Scientist: The target is a bacterial transcriptional repressor, and the site mixes aromatic and aliphatic side chains with charges of both signs. How does a nanobody cover the greasy parts while satisfying their polar neighbours?

The target sequence is: MKDILEQLKQQGYKLTKPREKVLEVLMHNHFAISAQDIHQKIKIIDKASVYRVLNLLEEFGLVNIENVNNEKLYCLARDPHHHVICKKCGYSEEVACTYSFDDFKNFINVQHQLTLTGLCKKCSN

The starting nanobody is: QLQLVESGGGLVQAGGSMRLSCAASRNTGDYIMGWHRQAPGKQRELVAKIFDGLTLYADSVKGRFTISRDNTKNTVYLQMNSLKVEDTAVYYCAAYDSSDRRRYWGQGTQVTVSS

Colleague: Every structure and outcome we discuss is a model's prediction, not an experimental measurement. Numbering runs sequentially along each chain, with no antibody scheme. At the start, the binder's CDR2 loop makes most of the contacts, around target Tyr13, Glu59 and Phe60. Each variant is compared with the incumbent, the best design so far.

Scientist: What does G53E do in CDR2?

Colleague: Predicted binding is weaker. Binder Gly53 only grazes target Gln11, Gly12 and Tyr13. Glutamate rests against Gly12 and forms a backbone hydrogen bond with it, but binder Leu54 loses target Leu62. That hydrophobic loss may outweigh the gain.

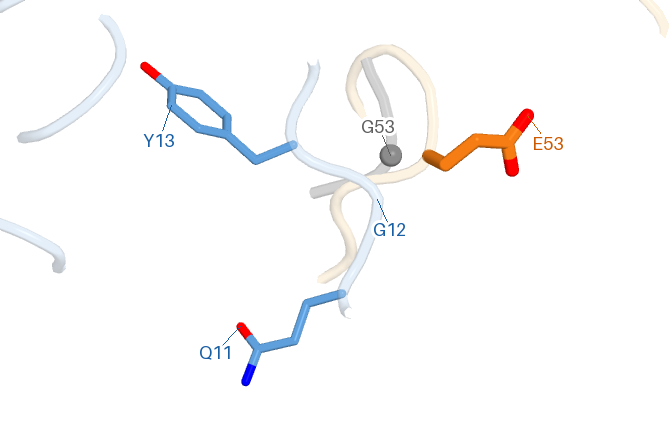
G53E beside target Gln11, Gly12 and Tyr13, with the old side chain gray, the new one orange and target residues blue. Here and below, any dashes link polar atoms that lie close in one sampled model; the text counts only contacts that most of the models share.

Scientist: And T55V, in the same loop?

Colleague: Expected affinity is essentially unchanged, so the incumbent stays. Both side chains merely brush target Phe60, which probably leaves little to gain from swapping a hydroxyl for a methyl.

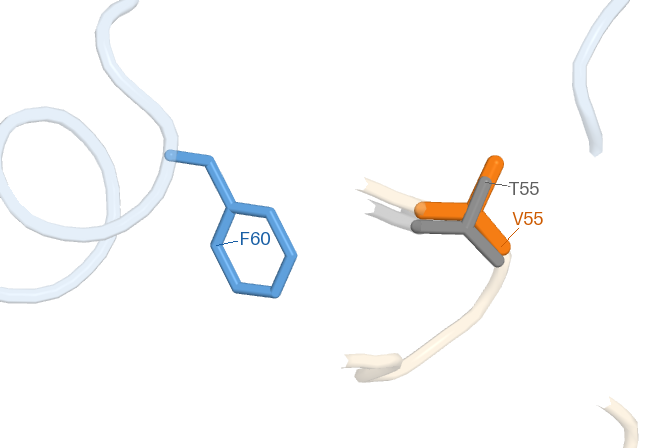
T55V near target Phe60.

Scientist: What about L56T next door?

Colleague: The modelled interaction gets weaker. Binder Leu56 lies against target Phe60 and Asn109. The variant cannot be placed reliably, but a shorter, more polar threonine plausibly covers the aromatic ring less well.

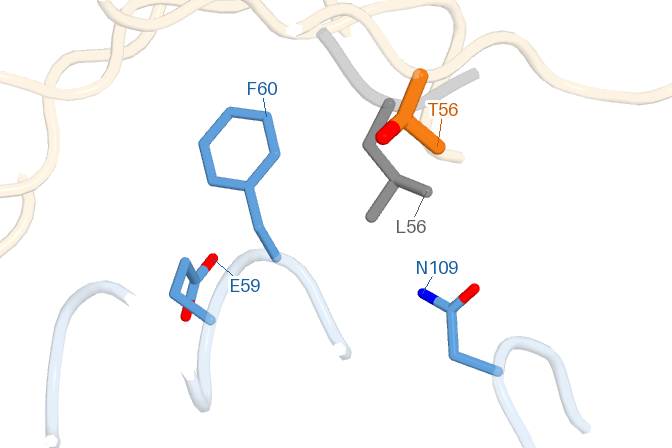
L56T with target Glu59, Phe60 and Asn109.

Scientist: How does D52F fare, also in CDR2?

Colleague: It is expected to reduce affinity. Binder Asp52 touches target Tyr13 and Lys14, shares a backbone hydrogen bond with Lys14, and forms a salt bridge with target Arg19. Phenylalanine cannot supply that charge, although its own contacts are uncertain.

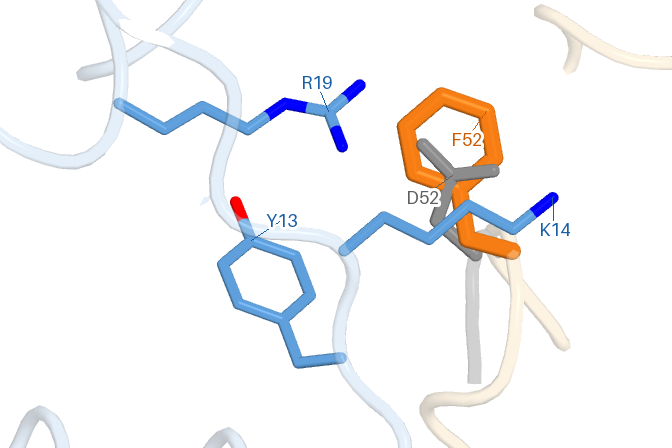
D52F laid onto the earlier design's pose, with target Tyr13, Lys14 and Arg19.

Scientist: Suppose K49E reverses a CDR2 charge?

Colleague: Predicted binding is much weaker. Binder Lys49 pairs with the carboxylate of target Glu59, hydrogen-bonds to its backbone and leans on target Phe60. No dependable pose emerges for the variant, but two facing acids would likely repel.

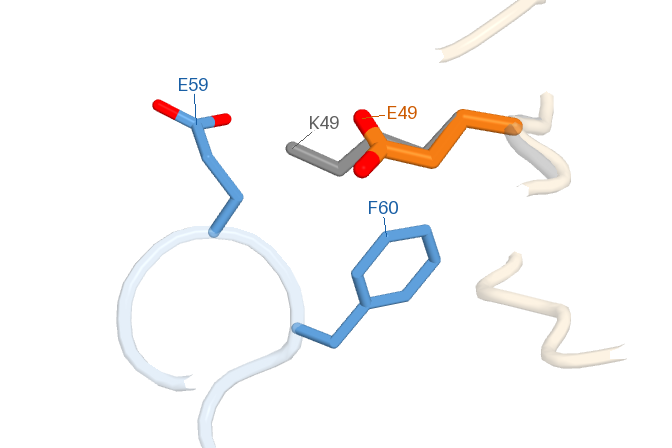
K49E laid onto the earlier design's pose, with target Glu59 and Phe60.

Scientist: What happens with I32V in CDR1?

Colleague: This mutation is expected to enhance affinity, and the variant becomes the incumbent. Valine is one carbon smaller, yet keeps isoleucine's contacts with target Glu59 and Phe60. Binder Lys49, Phe51 and Ser98 gain packing against target Glu59, Arg19 and Leu56 respectively, while binder Leu54 loses target Leu62. Less bulk may let the surrounding loops settle closer.

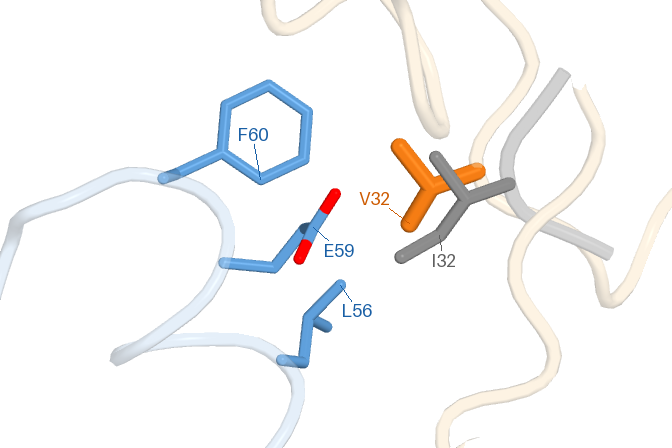
I32V with target Leu56, Glu59 and Phe60.

Scientist: With Val32 carried forward, what does Y96D do in CDR3?

Colleague: It weakens the modelled interaction. Binder Tyr96 rests against target Glu59, whereas aspartate finds no lasting partner. Binder Val32 also loses its contact with Glu59, and binder Lys49 its hydrogen bond to that backbone. An added acid probably suits this neighbourhood poorly.

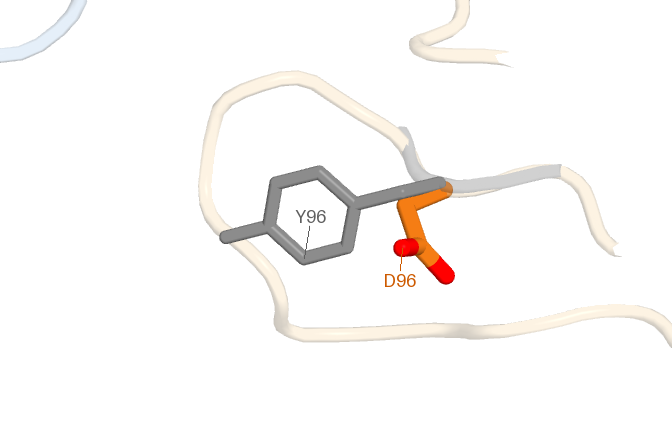
Y96D with the old binder laid onto the new pose and no target residue close enough to draw.

Scientist: And R101T, further along CDR3?

Colleague: Affinity is expected to fall. Binder Arg101 touches and hydrogen-bonds to target Asn55 and forms a salt bridge with target Glu58, despite the target's positive Lys72 nearby. Threonine keeps none of these contacts, presumably lacking both reach and charge.

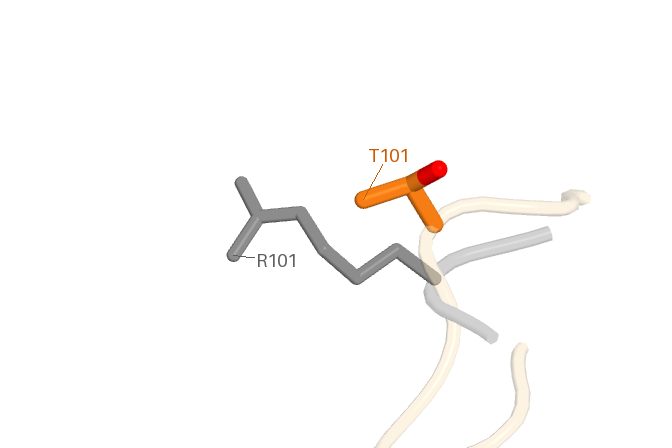
R101T with the old binder laid onto the new pose and no target residue within drawing range.

Scientist: What comes of S98P in that loop?

Colleague: Predicted binding is stronger, so Pro98 joins Val32 in the incumbent. Like serine, proline contacts target Leu56 and hydrogen-bonds through its backbone to target Asn55, but it also meets target Arg52. Its ring adds compact nonpolar surface and may steady the loop.

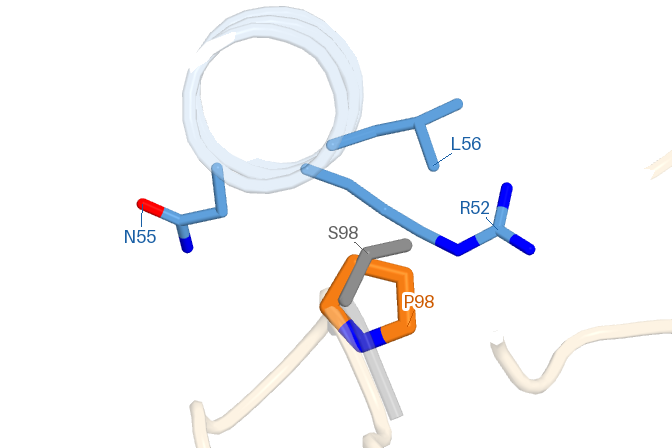
S98P with target Arg52, Asn55 and Leu56.

Scientist: How about R101P on that background?

Colleague: The modelled interaction gets far weaker. In this incumbent, binder Arg101 lies against target Asn55. Proline holds no steady contact, and binder Val32 and Lys49 lose packing against target Glu59. Beyond removing arginine, proline may force an unsuitable bend here.

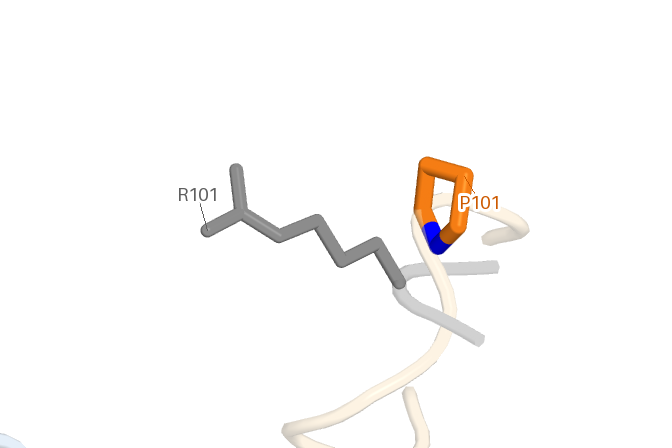
R101P with the old binder laid onto the new pose and no target residue near enough to show.

Scientist: What does R103N do, also in CDR3?

Colleague: It is expected to reduce affinity sharply. Binder Arg103 forms a salt bridge with target Glu59, while short, neutral asparagine engages nothing consistently. New hydrogen bonds from binder Asp52 to the target backbone apparently cannot compensate.

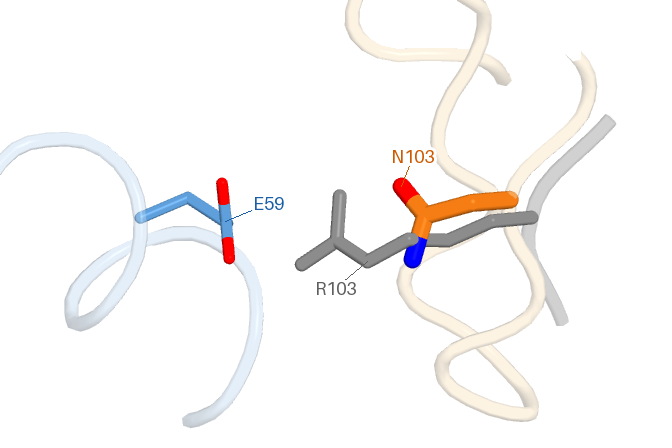
R103N near target Glu59.

Scientist: Back in CDR2, what about D52E?

Colleague: Predicted binding stays about level, and the incumbent keeps Asp52. Glutamate preserves the salt bridge to target Arg19 and the contact with target Lys14, trading packing against target Tyr13 for a hydrogen bond to Lys14's backbone. Charge seems to matter more than exact length.

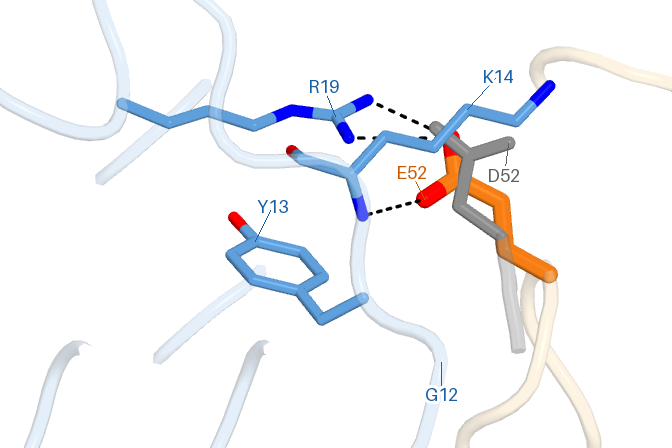
D52E with target Gly12, Tyr13, Lys14 and Arg19.

Scientist: And G53P beside it?

Colleague: The modelled interaction weakens. Proline presses against target Gln11, Gly12 and Tyr13, which glycine hardly reaches, but binder Asp52 loses target Lys14 and its salt bridge to target Arg19. Both replacements for glycine gain contact at a neighbour's expense, suggesting that its smallness or flexibility serves the loop.

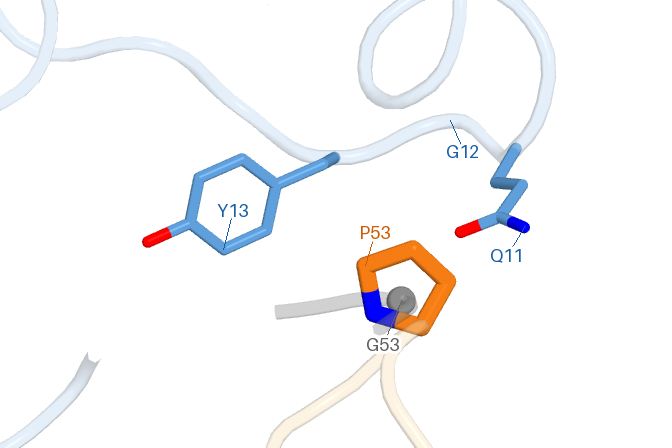
G53P with target Gln11, Gly12 and Tyr13.

Scientist: What follows from P98W in CDR3?

Colleague: Predicted binding is far weaker. Tryptophan touches target Asn55, Leu56 and Glu59, but gives up proline's contact with target Arg52 and the hydrogen bond to Asn55. Binder Phe51 also loses target Tyr13 and Arg19, so the large ring may shift the wider interface.

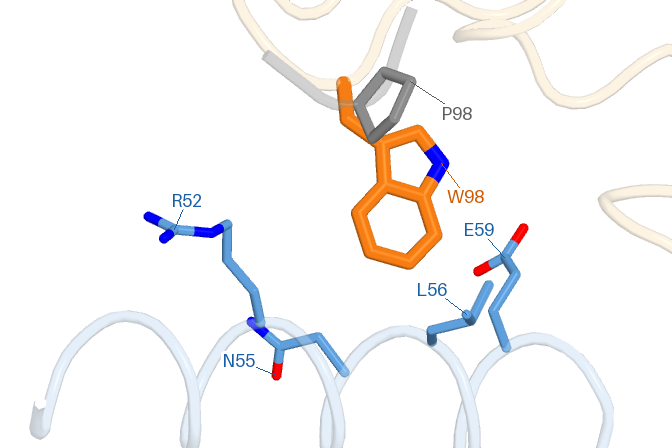
P98W with the old binder laid onto the new pose, showing target Arg52, Asn55, Leu56 and Glu59.

Scientist: How does R103K compare with the incumbent?

Colleague: It lowers expected affinity. Lysine stays positive yet fails to maintain the salt bridge to target Glu59. Arginine's longer reach and broad guanidinium group are probably what make that pairing possible.

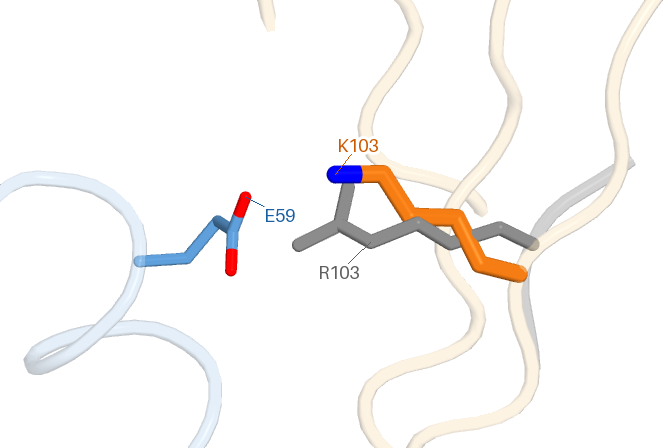
R103K near target Glu59.

Scientist: What about D52W in CDR2?

Colleague: The modelled interaction becomes much weaker. Tryptophan retains contact with target Lys14 but loses target Tyr13 and the salt bridge to target Arg19. Taken with phenylalanine and glutamate, this suggests that aromatic surface cannot replace an acid here.

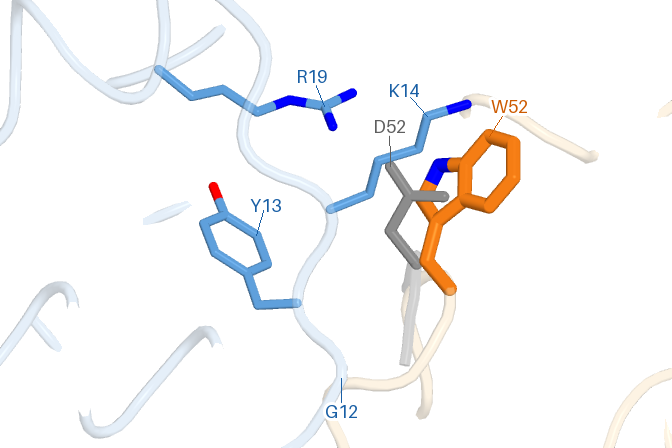
D52W with target Gly12, Tyr13, Lys14 and Arg19.

Scientist: And R103D in CDR3?

Colleague: A large drop in affinity is predicted. The salt bridge to target Glu59 disappears, and aspartate finds no stable contact in its place. Its negative charge may also repel that glutamate.

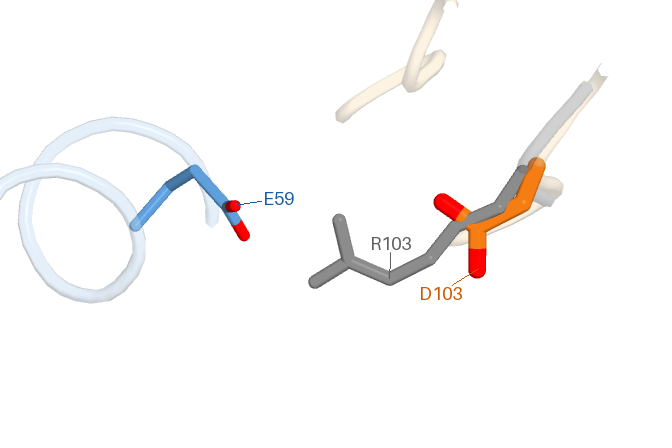
R103D near target Glu59.

Scientist: Which design comes out best overall?

Colleague: I32V+S98P, whose predicted binding is far stronger than the starting design's, although the interface is modelled with only moderate confidence.

Its sequence is: QLQLVESGGGLVQAGGSMRLSCAASRNTGDYVMGWHRQAPGKQRELVAKIFDGLTLYADSVKGRFTISRDNTKNTVYLQMNSLKVEDTAVYYCAAYDPSDRRRYWGQGTQVTVSS

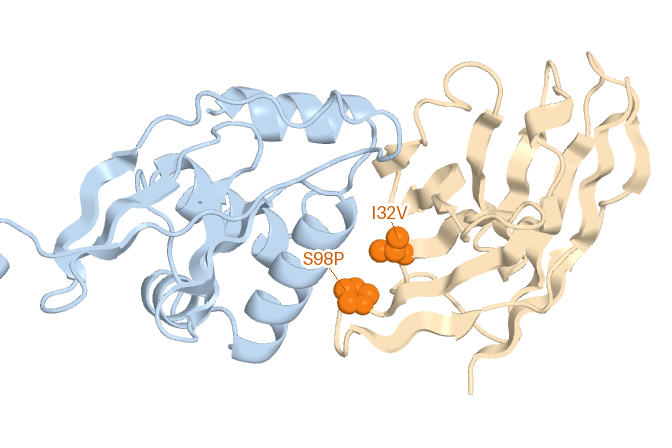
The whole final complex, with the target pale blue, the binder pale orange and the I32V+S98P side chains as orange spheres.

Scientist: So what does this target want from a binder?

Colleague: The predictions favor hydrophobic cover bordered by matched charges. Binder Phe51, Leu54 and Leu56 gather around target Phe60. Target Glu59 is best met by binder Lys49 and specifically arginine at 103, with Tyr96 alongside, while target Arg19 calls for an acid at binder position 52.

They also favor a compact valine at binder position 32, proline at 98, glycine at 53 and arginine at 101. The binder changes they disfavor are acids near target Glu59, bulky aromatics at 52 or 98, proline at 53 or 101, and a short polar side chain at 56.